# Reshaping a nanobody against a Bacillaceae nucleotidyltransferase family protein

The target is a nucleotidyltransferase family protein from Bacillaceae: MINYEKQLKEMLEQNEEIIHLLSCLSDLDLPFDYYVAAGCVANTVWNQLSGNAIDYGISDIDLVYYDKGNQLSEREFQQILSSMIKSFPYQLDIKNQANVHFWYEEKFGFAIPAYTSINEAIASWPTTATAVGVKMEKNDKMTMYAPYHLDDLFNMRIVPNKVIVTKEIYEYKARKWKAKWPNLVVYDW

The starting nanobody, numbered sequentially along its chain, is: QVQLVESGGGMVQPGGSLRLSCAASGFTFSNYDMSWVRRAPGKGPEWVSSIDPGSETINYADSVKGRFTISRDNAKNTLYLQMNSLKPEDTALYYCAAAQDFTNMAHWGQGTQVTVSS

This is the structural model for those sequences.
């Protein structure tokens, strides 16, 4: 039986900068749910499967969290992490998933449902392969949330997750990713 | 704080041209995919075009292909949309968006109005 969670952990551990970030986050004892998610996870797997450099195509790391009370702003979170990690080579993109619906309704004049958890936010992301979050626990165990499992990710399948994404945005992302990782198999909308 | 400020909209006759600009600040513009999205009166958002950081992957909606050209200037942190052969159905509020690649999250500007009417 293939253990993709074990393989993902082993692949991610080869990037010392990502592991350092995960350790720093674990040390903070944050009072809300968070994950390092999506792009750096998917890029790491696809790079190894394609024989690329470990961080090929990684420039931003997505840090998502769910803080309904807004006890820690994205800016404050960035400042804390910047004080802990010197010379981090990637840009952190920190987003509180509890606030997505507020700015959307204000800007566009119609309501979307609020996410009720970080898991719901991840489950809405554009493709099944990239809807993945990881974090490190204090006991150095890596916790993974992959609502659609890891099979599509490890088999290089790009399958649309038709929750929020549109056909046009899906096709753009798939074309862009296929150019970086030609072995990706892109499924029709 | 991420800011995206669109400009260049206005009123134009069918067949005319406009060039939209989007000035970006508060993030590393050269690392982000950029998109134009439009919202016609009484309709939801419609994706128009996207361009990756290196301008190597560029896509257009079928309704604008051949008439619109997206471009970016990473040195000036600016995204552009050249709109030619404008039609009344192009009338909309045009938003600049910086989209994260792998999530649904996007940063959006306030938009610039384009009105195509005789």
């Amino acid at each position: 039986m293939i253990n993709y969670e074990k393989q993902l952990k082993e692949m991610l551990e080869q990037n010392e900068e990502i592991i350092h970030l995960l350790s720093c986050l674990s040390d903070l004892d944050l009072p809300f749910d968070y994950y390092v998610a999506a792009g750096c996870v998917a890029n790491t797997v696809w790079n190894q499967l394609s024989g690329n450099a470990i961080d090929y195509g990684i420039s931003d790391i997505d840090l998502v969290y769910y803080d309904k009370g807004n006890q820690l702003s994205e800016r404050e979170f960035q400042q804390i992490l910047s004080s802990m990690i010197k010379s981090f080579p990637y840009q952190l993109d920190i987003k509180n998933q509890a606030n997505v619906h507020f700015w959307y309704e204000e800007k566009f004049g119609f309501a979307i449902p609020a996410y009720t958890s970080i898991n719901e936010a991840i489950a809405s992301w554009p493709t099944t392969a990239t809807a993945v979050g990881v974090k490190m626990e204090k006991n150095d165990k890596m916790t993974m949330y992959a609502p659609y499992h890891l099979d599509d990710l490890f088999n290089m399948r790009i399958v649309p997750n038709k929750v929020i994404v549109t056909k046009e945005i899906y096709e753009y992302k798939a074309r862009k990713w296929k150019a970086k990782w030609p072995n990706l198999v892109v499924y029709d909308w | 704080q991420v800011q995206l400020v669109e400009s260049g909209g206005g009123m134009v006759q069918p067949g005319g041209s406009l060039r939209l600009s989007c000035a970006a600040s508060g993030f590393t513009f050269s690392n982000y995919d950029m998109s134009w999205v439009r919202r016609a009166p009484g309709k939801g958002p419609e994706w128009v075009s996207s361009i990756d950081p290196g301008s190597e992957t560029i896509n257009y909606a079928d309704s604008v292909k051949g008439r619109f050209t997206i471009s970016r200037d990473n040195a000036k942190n600016t995204l552009y949309l050249q709109m030619n052969s404008l039609k009344p159905e192009d009338t909309a509020l045009y938003y600049c968006a910086a989209a994260q690649d792998f999530t649904n999250m996007a940063h959006w500007g306030q938009g610039t109005q384009v009105t195509v009417s005789s």

All structures and binding changes here are computed predictions, not lab measurements.

## The acidic patch and the surface around target Y172

How do F27M, S50R and Q100R change binding? They are predicted to boost it, and this variant becomes the reference for further changes. In the binder's CDR3 loop, Q100 hydrogen-bonds to target D62 and D93, whereas R100 forms salt bridges with them and also reaches D60. A positive charge plausibly suits this acidic patch, though its effect is not isolated. Binder M27 only grazes the target, and R50 lies against target Y172 as serine does.

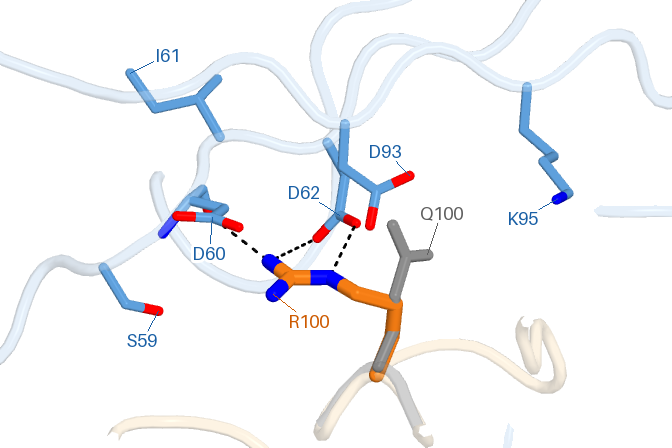
Q100R, with the old side chain gray, the new one orange and target residues, including D60, D62 and D93, blue. In every panel, a dashed line is a polar contact in that particular model; the description keeps to bonds found in a majority of the models.

Does binding survive D33M and F102V intact? No, predicted binding weakens sharply, and the reference stays. Binder D33 normally pairs with target K176, while F102 nestles against target A38, G39, T130 and W177. The variant cannot be placed reliably, so blaming the lost charge or ring is an inference.

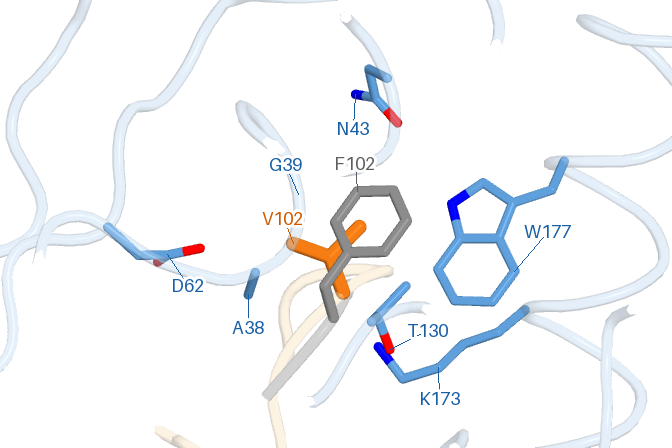
F102V near target A38, G39, T130 and W177.

Could R50I cost the binder some grip? No, the modelled grip tightens, making this the new reference. Isoleucine keeps arginine's contact with target Y172 and adds I169, while binder W47 settles against target E168 and I169. A compact hydrophobic side chain probably suits this surface better than a long, charged one.

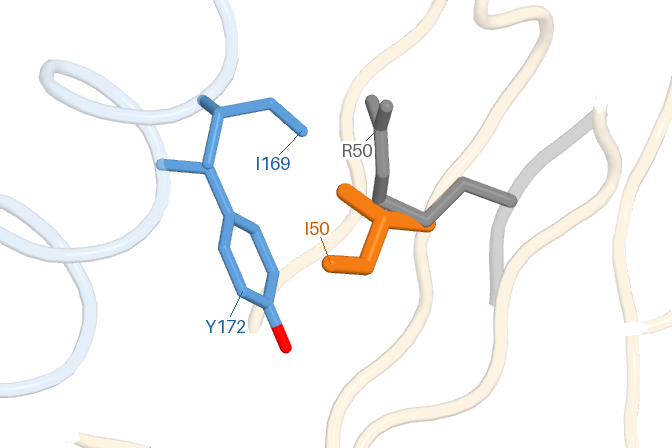
R50I beside target I169 and Y172.

What does I51V do to binding? It leaves predicted binding about as it is and is not kept. Both isoleucine and valine merely brush target Y172, so trimming a carbon here probably matters little.

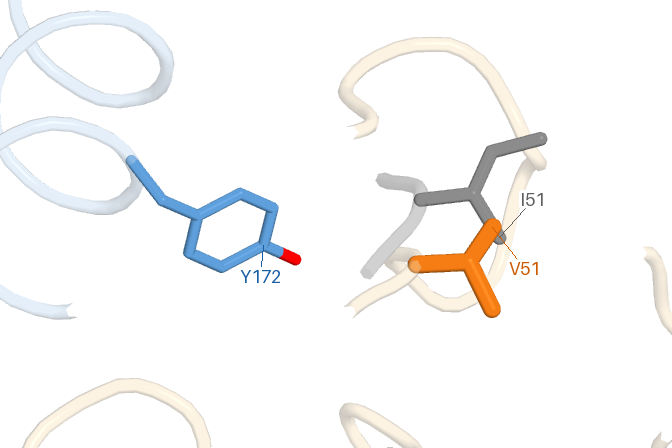
I51V beside target Y172.

## The pocket at target W177

Does binding hold up under D101S and F102L? No, it is predicted to weaken greatly, and both are dropped. Serine loses binder D101's salt bridge to target K176 and hydrogen bond to W177. Leucine still meets target T130 and W177 but, unlike phenylalanine, misses A38 and G39. Either loss could matter.

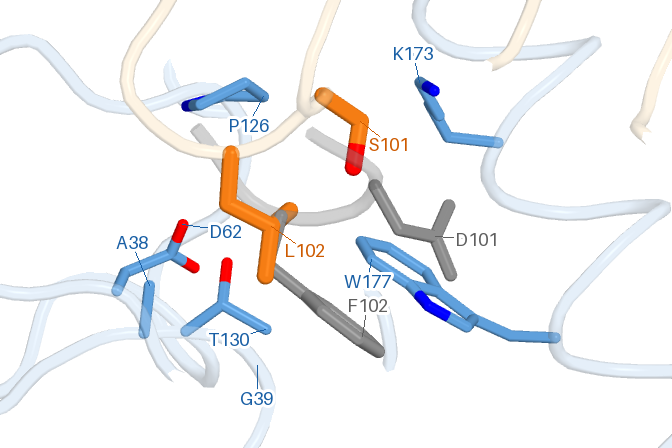
D101S and F102L among target A38, T130, K173 and W177.

Might I51V with F102V loosen the binder's hold? Yes, the computed hold loosens, so the reference stands. V102 loses phenylalanine's pocket contacts and only skims target W103, while binder D101 loses its salt bridge to target K176. Since I51V alone changes little, F102V is the likely cause, perhaps because valine is too short for the pocket.

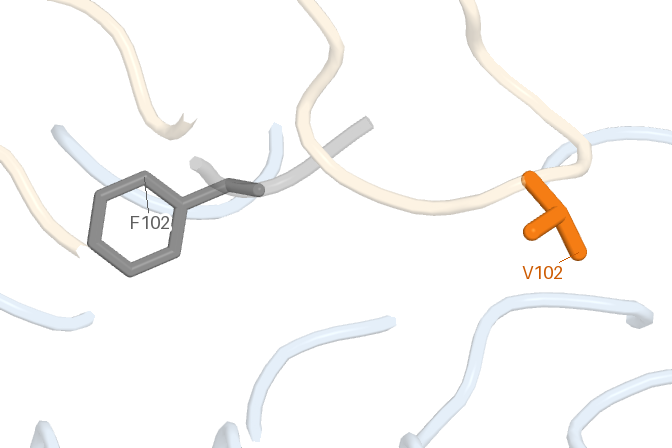
F102V, with the old binder laid onto the new pose and no target residue close enough to draw.

## CDR2 and CDR3 across the interface

How do N59G and A99L affect binding? They boost it in the prediction, and both enter the reference. Glycine gives up asparagine's hydrogen bond to the backbone of target E168, and neither residue at binder position 99 touches the target steadily, so direct contacts do not explain the gain. The loops may settle differently, since binder D101 gains a salt bridge to target K173.

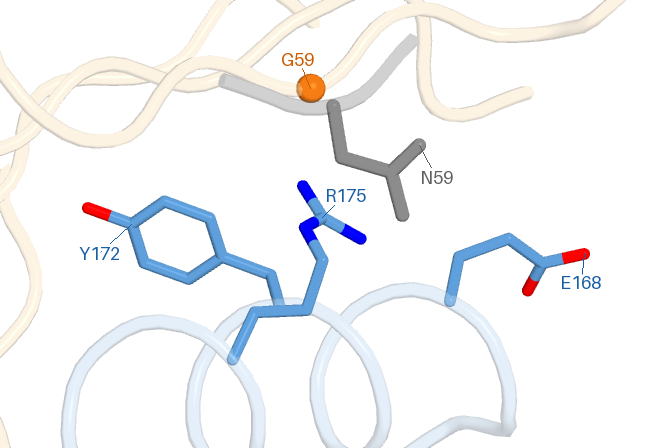
N59G near target E168, Y172 and R175.

Does binding withstand T57A, G59K and R100E? No, modelled binding falls steeply, and none is kept. Binder R100 forms salt bridges with target D60, D62 and D93, whereas E100 puts a negative charge beside D62 and D93. That repulsion, with A57's reduced contact, probably outweighs K59's new salt bridge to target E171.

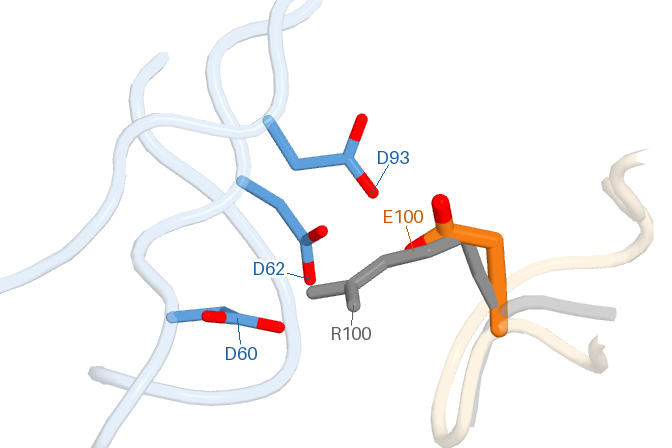
R100E facing target D60, D62 and D93.

Could I51F, F102W and N104L cost some grip? Yes, the predicted grip loosens greatly, leaving the reference unchanged. Leucine cannot make binder N104's hydrogen bonds to target S124, and it also loses contact with W125. W102 touches the same pocket residues as phenylalanine, though its bulk may be awkward, and position 51 stays peripheral. The lost hydrogen bonds are one plausible cause.

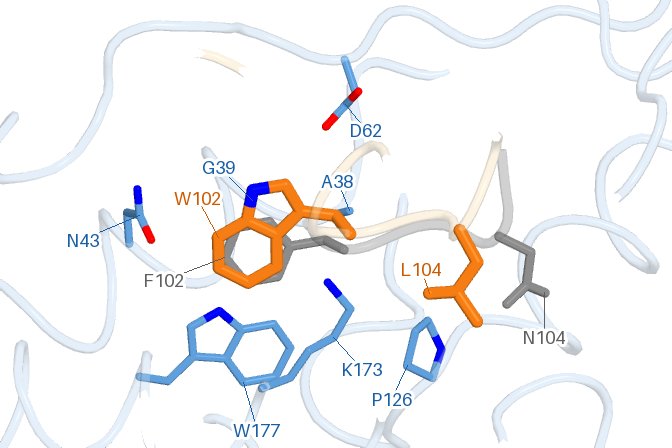
F102W and N104L near target A38, G39, P126 and W177.

## The edges of the interface

What difference does H107E make to binding? It leaves computed binding much the same and is not adopted. Glutamate turns histidine's glancing contact with target K95 into a salt bridge. The cost of pulling water away from the charges may cancel their attraction.

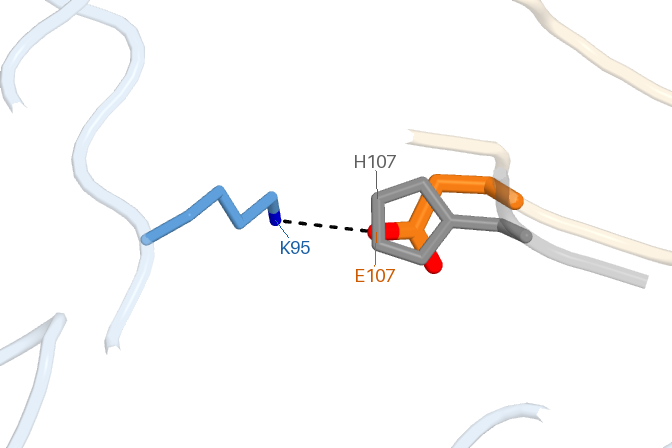
H107E beside target K95.

Does binding come through N31R, T57W and N104V intact? No, it is expected to weaken severely, and the variant is set aside. R31 adds a salt bridge to target D60, and W57 extends threonine's reach to target R175 and A179. However, V104 loses asparagine's hydrogen bonds to target S124, and binder D101 parts from target W177. These CDR3 losses seem to outweigh the gains.

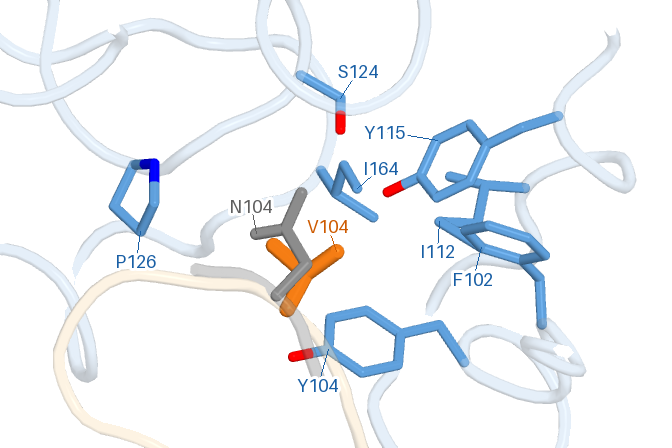
N104V near target S124, P126 and I164.

Could I51Y and T57Q weaken the grip? Yes, the modelled grip loosens, and neither carries forward. Q57 retains threonine's contact with target K176 but loses Y172, which binder Y51, like isoleucine, hardly reaches. New polar contacts appear elsewhere, so the contacts explain the decline only partly.

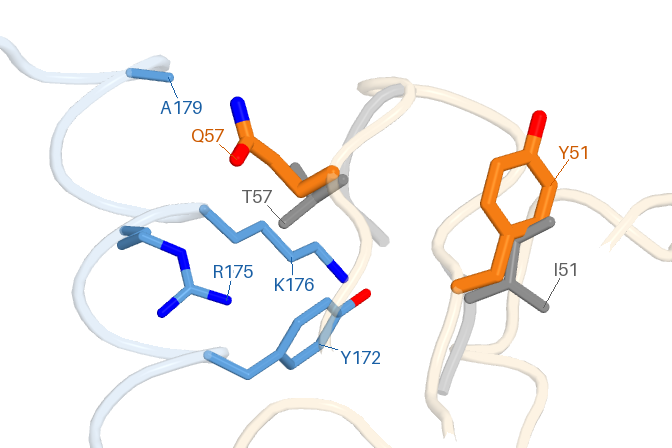
I51Y and T57Q near target Y172, R175 and K176.

## The CDR3 tip and its neighbours

How do N31K and F102Y alter binding? Predicted binding stays about level, so the reference remains. K31 turns asparagine's contact with target D60 into a salt bridge. Y102 preserves phenylalanine's pocket contacts and adds hydrogen bonds to target N43 and W177. The pocket appears to accept a similar ring, although the pair brings no net benefit.

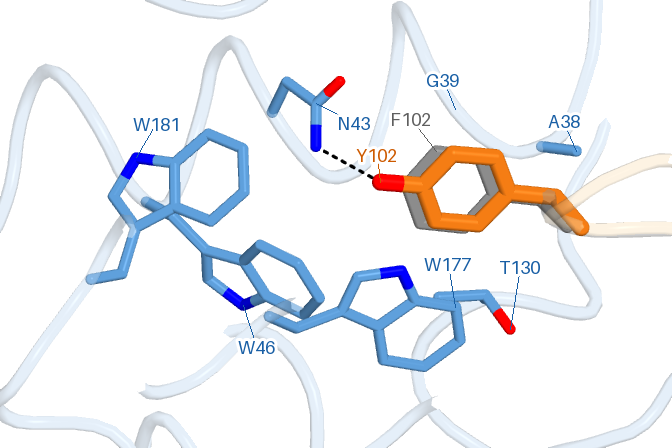
F102Y among target A38, G39, N43, T130 and W177.

Does binding survive D33W, D101L and T103H? No, computed binding drops sharply, and all are discarded. In the reference, binder D33 and D101 form salt bridges with target K176, D101 also pairs with target K173, and T103 rests against target W125. Removing the acids is a likely problem, but the variant has no dependable modelled position from which to confirm it.

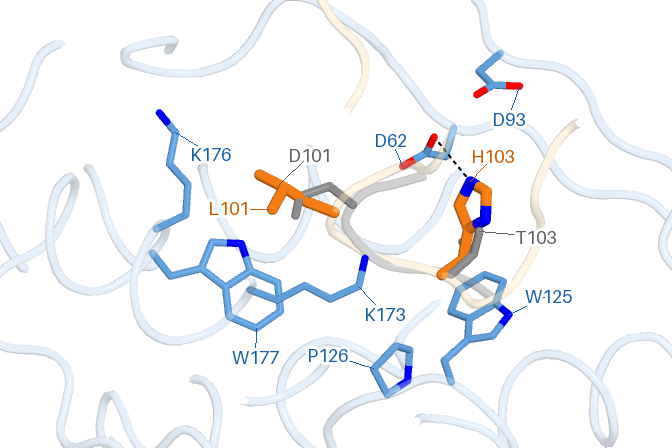
D101L and T103H near target W125, K173, K176 and W177.

Might T57Q and N104Q cost the binder some hold? Yes, the predicted hold slackens, and the reference is retained. Q104 keeps asparagine's hydrogen bond to the backbone of target S124 but loses the one to its side chain, and binder D101 loses its salt bridge to target K173. Glutamine may be too long here, though Q57 could contribute despite still touching target Y172 and K176.

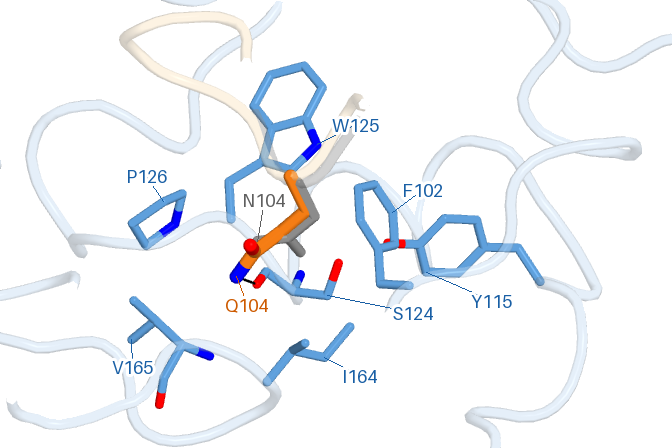
N104Q beside target S124, W125, P126 and I164.

What do I50F, R100K and F102I do to binding? They are predicted to erode it heavily and are not kept. The replacements enlarge the side chain facing target Y172, shorten the one reaching the acidic patch and remove the ring beside target W177. No reliable bound arrangement emerges, so the cause stays uncertain.

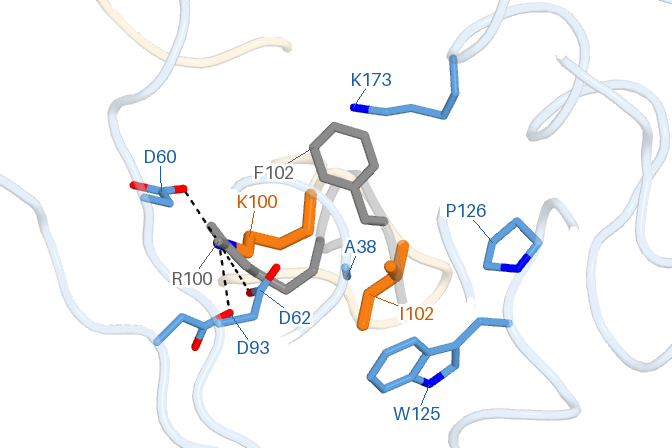
R100K and F102I near target A38, D60, D62 and D93.

## The whole interface

The best design carries F27M, S50I, N59G, A99L and Q100R relative to the start. Its predicted binding is far better, and its modelled interface is moderately confident.

Its sequence is: QVQLVESGGGMVQPGGSLRLSCAASGMTFSNYDMSWVRRAPGKGPEWVSIIDPGSETIGYADSVKGRFTISRDNAKNTLYLQMNSLKPEDTALYYCAALRDFTNMAHWGQGTQVTVSS

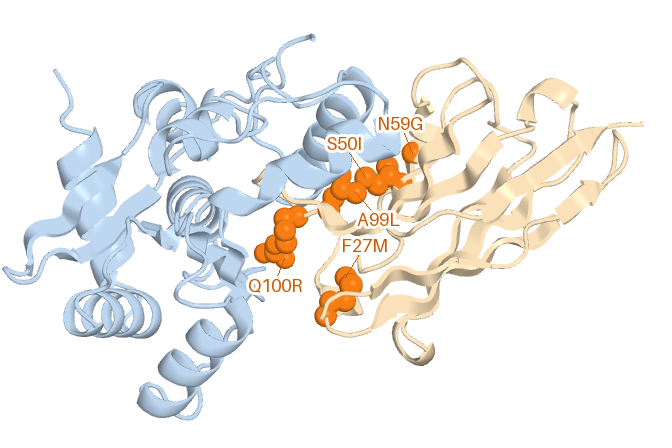
The final complex, with the target pale blue, the binder pale orange and side chains that differ from the start as orange spheres.

The predictions favor an interface centred on the binder's CDR3: arginine at 100 for target D60, D62 and D93, aspartate at 101 for target K173, K176 and W177, phenylalanine or tyrosine at 102 for the pocket, and asparagine at 104 for target S124. Around that core, they favor an acid at binder position 33, with isoleucine at 50 and threonine at 57 against target Y172. Binder G59 and L99 are supported only as a pair.

The predictions disfavor a negative charge at binder position 100, aliphatic side chains at 102, hydrophobic ones at 104 and removal of the acids at 33 and 101, although these lessons come from combined replacements. Preserving the core appears to matter more than adding salt bridges at the edges.